The target is a bacterial peroxiredoxin.

Target sequence: MRKKKIIDGNKVSLQGIIVPADWDHKGNVVAYTLSTFDEKEYRIDPESENPSVVKFIGEKVFINGILIKKEHKSYLFVDTIWSF

Starting binder: MSEEERRARRRERALRRLVEELEGSRSPEEIARRMEEAAEELGLRVSPPPSPRGNPRNFLLYYIFRIRAYLARFPELDRLAEELLAIVEEKLR

Here is the predicted structure of the unmutated complex.
């Protein structure tokens, strides 16, 4: 049984497009990024990748989430997501 | 002419050129190169793809999605952006 993770980071509201960011050797997507309209990219935290994130690939989305710093990288933990 | 108008014209020209160039028969490797050139012309700052010697299809998808994300800022280009995506999908079959 996994413990509920406490998310420590800054709350953010961002807009952009969910895009595939990385692939395994078989061509399966293993990482996603939110590419914002001001040309920033936020790697999606894998623990917040849910069917809604995958469903919206390629669409304009609005995301409320938490920006987390891990080992000198920023990750976006997705709390809510919807298309517009 | 303002700086904003000059940038808007450059964006439209770059996108129209890319659409025109891709309508011909081209290999996935050539398409990826053209996409990279278009990103540079547009002034996009994109991270290098995960593997430059990896699957050319994934390399192409890397650029097309990022160009689409950039163009989403400019609704007047939505038609051209959708045309570009359709061409890339056809070429990837």
């Amino acid at each position: 049984m996994r413990k509920k993770k406490i998310i420590d980071g800054n709350k953010v509201s961002l807009q952009g497009i969910i895009v595939p960011a990385d692939w395994d050797h078989k061509g399966n997507v293993v990482a996603y990024t939110l590419s914002t309209f001001d040309e920033k990219e936020y790697r999606i935290d894998p623990e917040s990748e849910n069917p809604s994130v995958v469903k919206f690939i390629g669409e304009k989305v609005f995301i409320n989430g938490i920006l987390i710093k891990k080992e000198h990288k920023s990750y976006l933990f997705v709390d809510t997501i919807w298309s517009f | 002419m303002s700086e904003e108008e000059r940038r808007a014209r450059r964006r439209e020209r770059a996108l129209r050129r890319l659409v025109e160039e891709l309508e011909g028969s081209r290999s996935p490797e050539e398409i990826a190169r053209r996409m990279e050139e278009a990103a540079e012309e547009l002034g996009l700052r994109v991270s290098p793809p995960p593997s430059p010697r990896g699957n050319p299809r994934n390399f192409l998808l890397y650029y097309i999605f990022r160009i689409r994300a950039y163009l989403a800022r400019f609704p007047e280009l939505d038609r051209l952006a959708e045309e570009l995506l359709a061409i890339v999908e056809e070429k990837l079959r």

All structures and changes in binding described here are computed predictions, and none has been checked by measurement.

What does Y62I+F65K, in helix 3 of the binder, do to the starting design?

Prediction: The mutant is expected to be a weaker binder. Two aromatic rings give way to a branched aliphatic side chain and a positive charge. Neither design can be placed on the target with confidence, so contacts cannot explain the difference. The starting design remains the incumbent, the best so far.

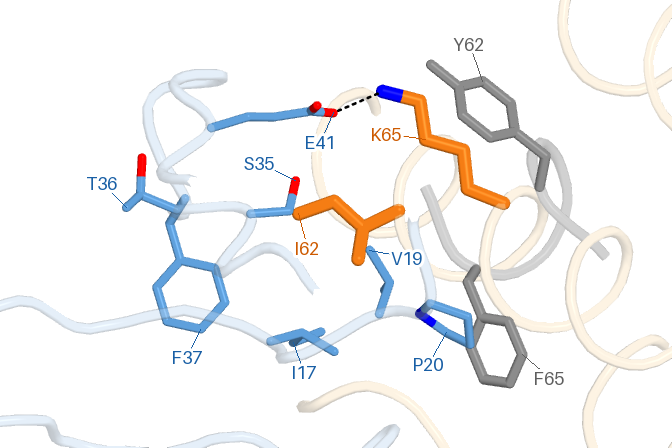
Y62I+F65K near target V19, P20 and F37, with old side chains in gray, new ones in orange and target residues in blue. Each close-up shows one of several predicted models, with close polar atoms joined by dashes; only those that persist from model to model count as bonds in the text.

How about Y62F+R66L, on the same helix?

Prediction: This pair is predicted to impair binding. Removing a hydroxyl and a charge makes the helix more hydrophobic, but its position on the target stays uncertain, and the cause is unclear.

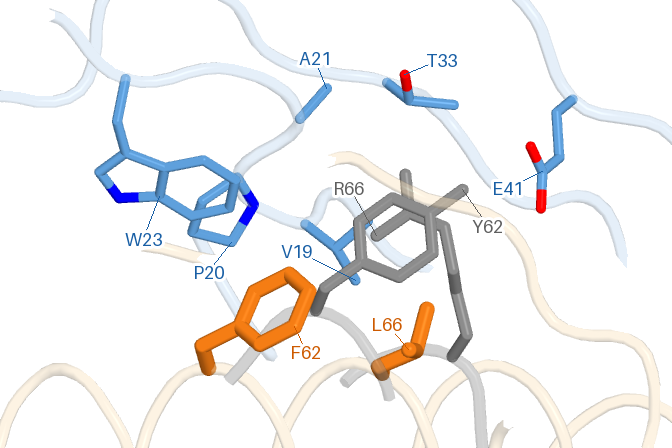
Y62F+R66L with target V19, W23 and E41.

What follows from R45D+R68L+A69M+A72L, which reverses a loop charge and adds hydrophobic bulk to helix 3?

Prediction: The combination is predicted to be deleterious. Again no reliable binding mode emerges, so none of the substitutions can be singled out.

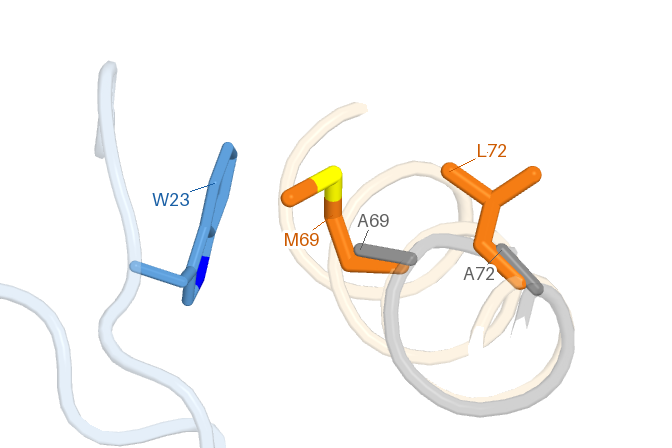
A69M and A72L with target W23, the two binders superimposed.

And A69R+R73K, in helix 3 and the loop after it?

Prediction: These substitutions are expected to hurt. The binder gains a positive charge, but there is still no trustworthy interface in which to interpret it. The starting design stays.

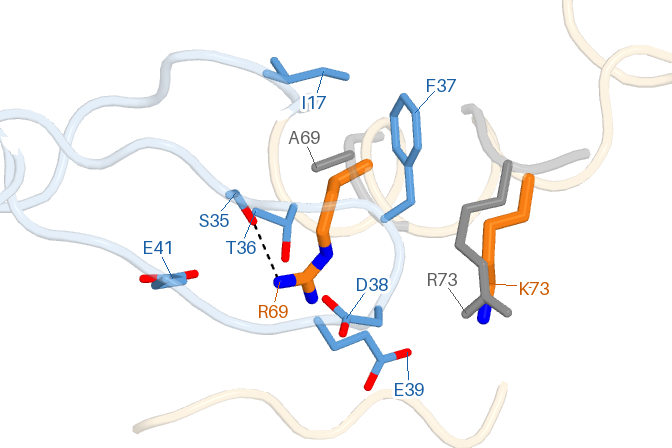
A69R+R73K with target F37, D38, E39 and E41.

What happens with P56A+N58Q+Y62F+Y70R, all in helix 3?

Prediction: The mutant is predicted to improve binding and becomes the incumbent. The binder now takes a defined position. Its Q58 and F62 lie against target W23, whose broad indole ring suits an aromatic neighbor, and its R70 forms a salt bridge with target E39. A56 makes no consistent contact, though replacing proline may steady the helix. The credit belongs to the set, especially as Y62F has already appeared in an unsuccessful mutant.

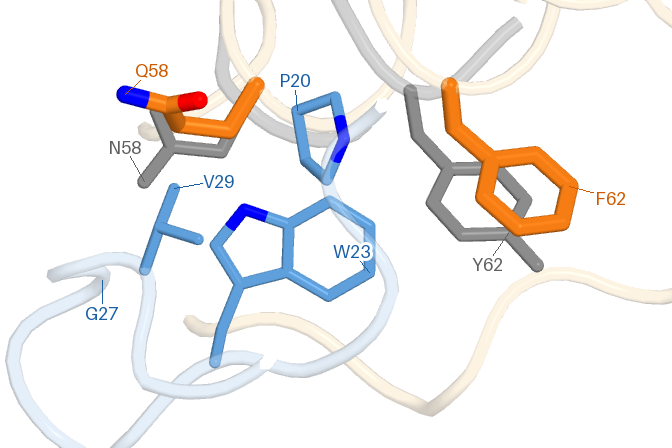
N58Q and Y62F with target P20, W23 and G27, the two binders superimposed.

How does the new incumbent respond to R7Q+Q58R+F62L+D78E, spread over helices 1, 3 and 4?

Prediction: Binding is predicted to be severely impaired, and the binder's placement becomes uncertain again. In the incumbent, R7 only grazes target E39, but Q58 and F62 rest on target W23, and D78 pairs with target K60. Since D78E keeps its charge, altering both neighbors of the tryptophan is the likelier cause, though this is an inference.

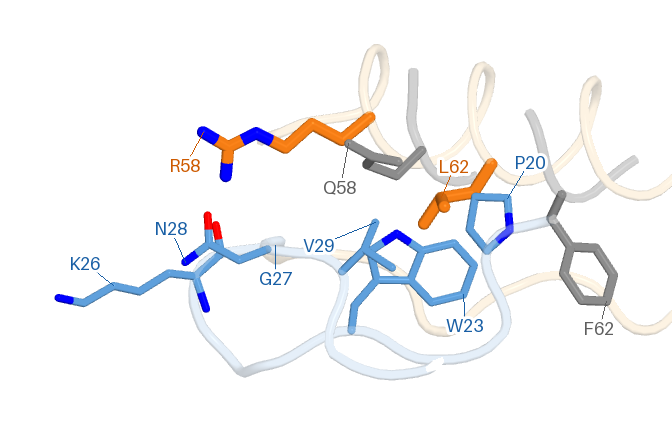
Q58R and F62L with target P20, W23 and G27, the two binders superimposed.

What is the effect of F65G+L71A, which shrinks two side chains in helix 3?

Prediction: The pair is predicted to be strongly beneficial, and this mutant takes over as incumbent. Binder F65 lay against target V19, P20, I57 and G58, whereas glycine just brushes target I17 and V19. Position 71 has no regular contact before or after. An unfavorable approach between the positive charges of binder R68 and target K60 also disappears. Perhaps the ring held the helix away from its best fit against the target's strands, although L71A may contribute too. A side chain can touch many residues and still be in the way.

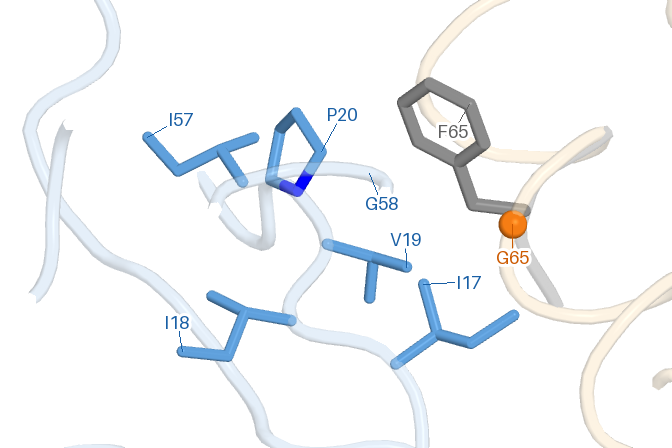
F65G with target I17, V19, P20 and I57.

Does S51A+Q58I, in the loop before helix 3 and in the helix itself, change anything?

Prediction: It is predicted to be neutral, so the incumbent stays. Serine and alanine at 51 both touch target W23 only lightly. Isoleucine at 58 gives up glutamine's hydrogen bonds to target W23 and the G27 backbone, but nestles against target P20, W23, G27 and V29. Binder P52 also reaches target G27. Added nonpolar contact seems to offset the lost hydrogen bonds.

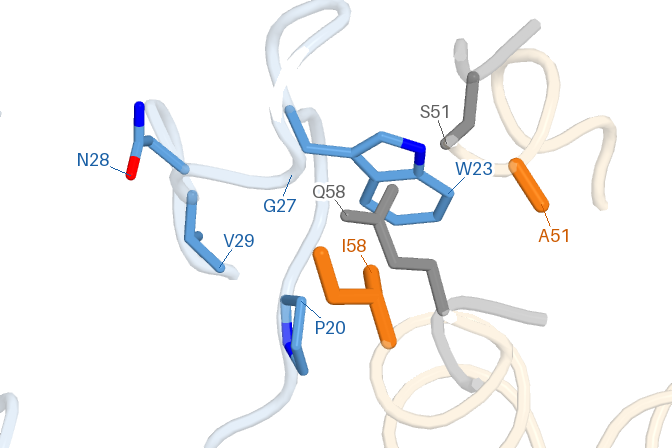
S51A+Q58I with target P20, W23, G27 and V29.

What about P52A+F59E, in the same loop and helix?

Prediction: This mutant is expected to be a stronger binder and is the new incumbent. Alanine at 52 settles against target W23, which proline only skimmed, while glutamate at 59 gives up phenylalanine's contact with that ring. Binder S51 gains hydrogen bonds to target D22 and the W23 backbone. Removing the rigid proline, the bulky phenylalanine or both may let the loop fit more closely.

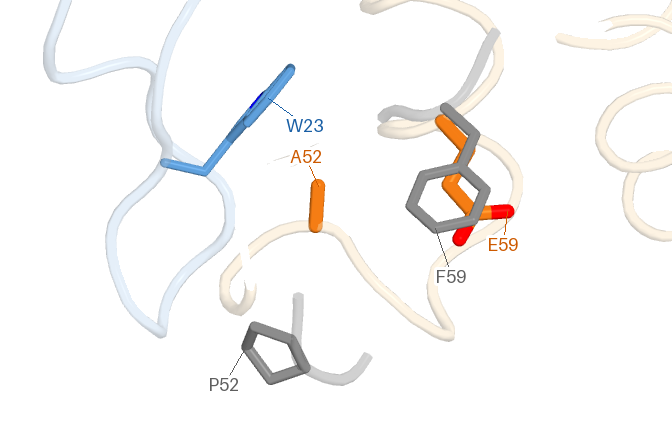
P52A+F59E with target W23, the two binders superimposed.

Where does Q58N+R73N, with asparagine in helix 3 and in the following loop, leave the design?

Prediction: Binding is expected to be about the same. The shorter amide at 58 still lies against target W23 and hydrogen bonds to it. N73 keeps only a faint version of arginine's contact with target F37, and binder P49 loses touch with target D22. These small gains and losses may cancel. The incumbent is kept.

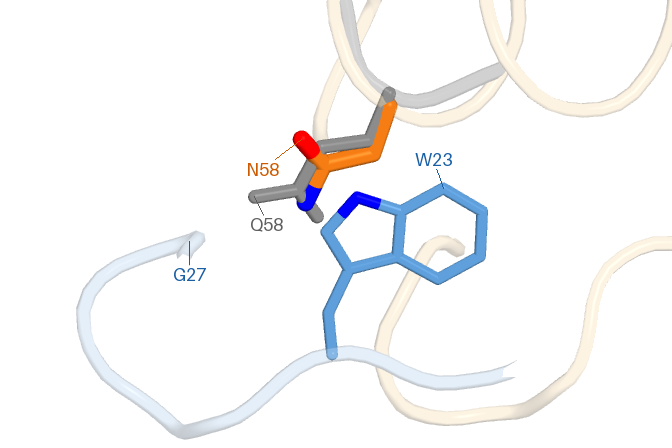
Q58N with target W23 and G27.

How does Q58M+R68A, within helix 3, compare?

Prediction: It is predicted to be deleterious. Methionine keeps the contact with target W23 and adds G27. Alanine, however, hardly reaches target I17, where arginine's long side chain rested, and cannot replace its hydrogen bond to the backbone of target G58. The salt bridges from binder R11 to target E39 and from binder D78 to target K60 also go. Binder L85 newly meets target I17, and L92 meets target P20 and I57, but this apparently does not repay the polar losses.

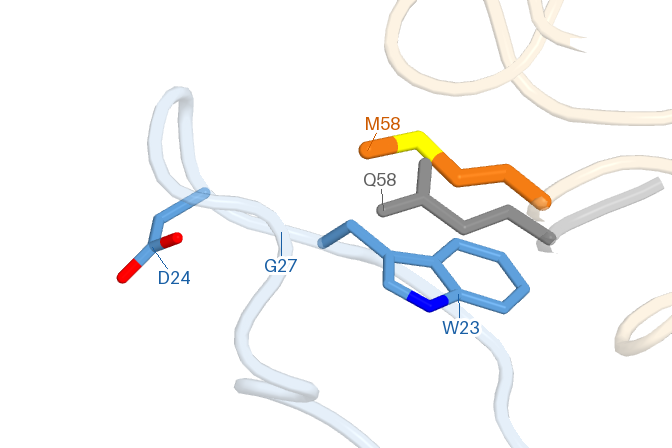
Q58M with target W23, D24 and G27.

What comes of Q58W+R66K, also in helix 3?

Prediction: The mutant is expected to be a much weaker binder. Tryptophan at 58 touches target W23 and G27, but binder F62 loses its contact with W23. Lysine at 66 retains arginine's contact with target V19 and its salt bridge to E41, while exchanging a hydrogen bond to the P20 backbone for one to S35. The large ring may crowd out F62, or arginine's branched head may be needed to reach the target backbone. This mutant cannot separate the two.

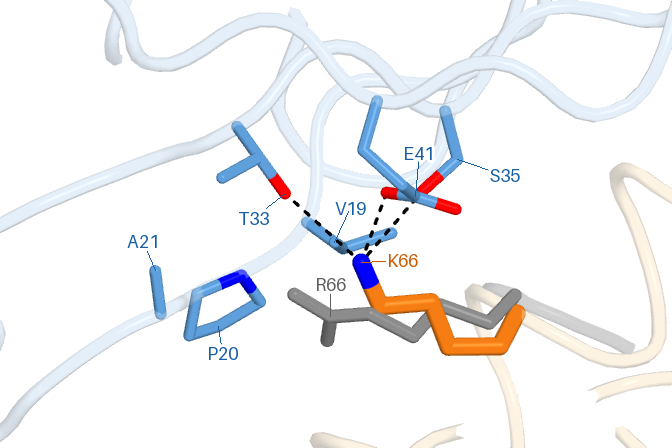
R66K with target V19, P20, S35 and E41.

What does R11G+A69E, in helices 1 and 3, do?

Prediction: It is expected to hurt badly, and the binder no longer has a well-defined position. Glycine removes R11's salt bridge with target E39. Glutamate puts a longer, charged side chain where A69 fitted against target I17 and S35. Both make the binder more negative near an acidic part of the target, a plausible source of the loss.

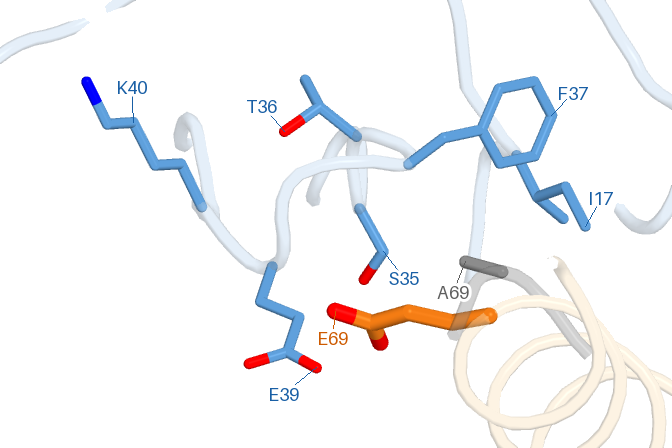
A69E with target I17, S35, F37 and E39.

And R11A+F62D+R66V+R73I, which replaces three arginines and a phenylalanine?

Prediction: A large loss of binding is predicted, with no dependable placement. In the incumbent, R11 and R66 pair with target E39 and E41, F62 lies on target W23, and R73 on target F37. Alanine and valine cannot form those salt bridges, and aspartate is a poor partner for an indole face. So much changes that the blame cannot be divided.

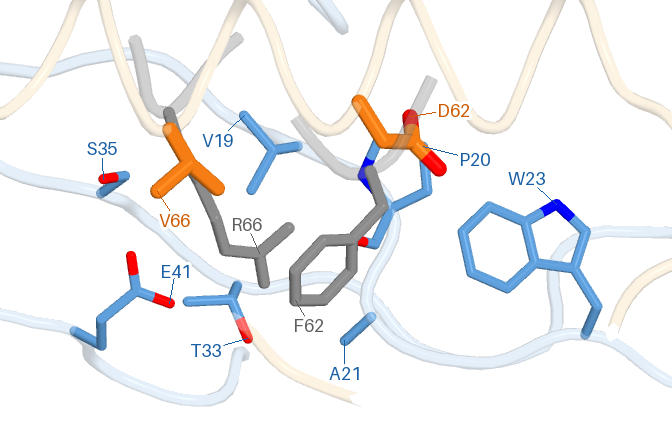
F62D and R66V with target V19, W23 and E41, the two binders superimposed.

How does helix 3 take Q58Y+R70Y?

Prediction: The two tyrosines are predicted to impair binding greatly. Y58 touches target W23 and G27, and Y70 lies against target E39 as arginine did, without the complementary charge. Binder L44 gains contact with E39, and R73 replaces R11 as its salt-bridge partner. Meanwhile binder P49 leaves target D22, and F62 leaves target W23. That last loss also accompanied Q58W, which suggests that a large ring at 58 competes with F62.

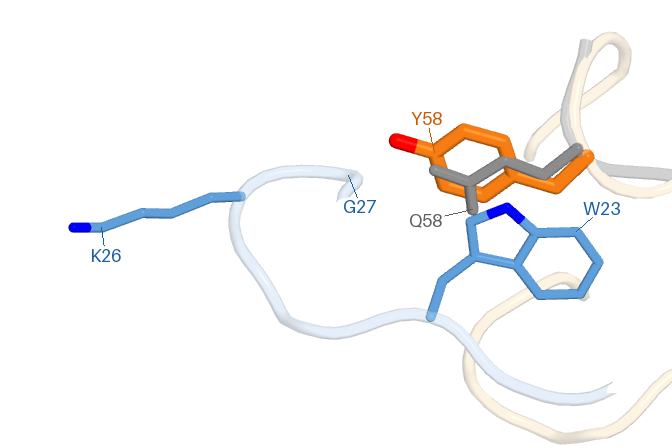
Q58Y with target W23, K26 and G27.

What should we expect from G65A+D78K, in helices 3 and 4?

Prediction: The pair is predicted to be strongly deleterious. Lysine at 78 turns a salt bridge with target K60 into a meeting of like charges. Alanine at 65 presses on target V19, which glycine only brushed. Binder R68 loses its hold on target I17 and the G58 backbone, and binder S51 no longer rests against target W23. Repulsion is a ready explanation, but even a methyl group at 65 may shift the helix.

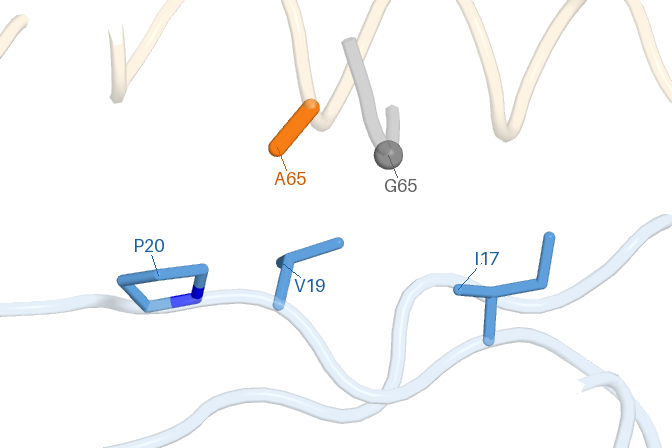
G65A with target I17, V19 and P20.

What happens with P49Y+S51K, in the loop before helix 3?

Prediction: Binding is expected to be far weaker. P49 sat against target D22 and W23, and S51 hydrogen bonded to D22 and the W23 backbone. Neither replacement keeps a stable contact, even though lysine could in principle pair with aspartate. Binder R66 also loses its bond to the target P20 backbone. New contacts from binder Q58 to target V29 and from R70 to target E41 do not compensate. The loop appears to fit only with compact side chains here.

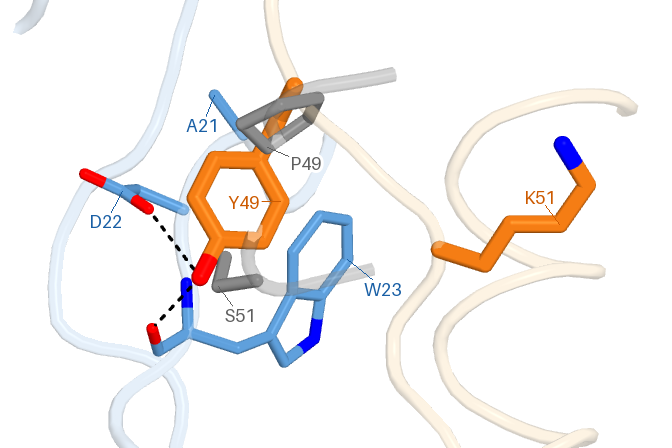
P49Y+S51K with target A21, D22 and W23.

The best design overall is therefore the incumbent carrying P56A+N58Q+Y62F+Y70R, F65G+L71A and P52A+F59E. It has a confidently modelled interface and is predicted to bind far better than the starting design.

Final binder: MSEEERRARRRERALRRLVEELEGSRSPEEIARRMEEAAEELGLRVSPPPSARGNARQELLFYIGRIRARAARFPELDRLAEELLAIVEEKLR

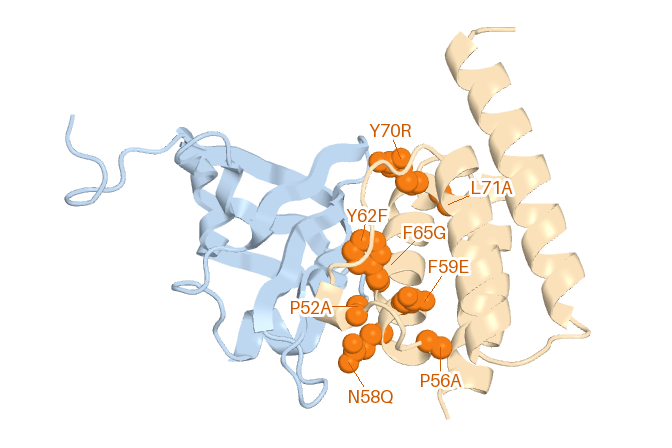
The final complex, with the target in pale blue, the binder in pale orange and side chains that differ from the start as orange spheres.

What, then, does this target want from a binder? Since every mutant combines substitutions, preferences at single positions are inferences. Around target D22 and W23, the predictions favor a close-fitting loop of compact residues, P49, S51 and A52, with the serine supplying hydrogen bonds. Binder F62 and a modest side chain at 58 complete the setting for W23. Glutamine, asparagine and isoleucine all appear acceptable at 58.

Along the target's strands, the predictions favor glycine at binder position 65, facing target I17 and V19, and alanine at 69, against target I17 and S35. Binder A72 and R73 cover target F37. Arginines at 66 and 68 offer both nonpolar contact and hydrogen bonds to the target backbone, at P20 and G58 respectively. Charges should be complementary, with binder R11 and R70 at target E39, R66 at target E41, and D78 at target K60.

The predictions argue against large rings at binder position 58, bulk at 49, 51, 65 or 69, stripping away the arginines that face the target's glutamates, and placing a positive charge beside target K60.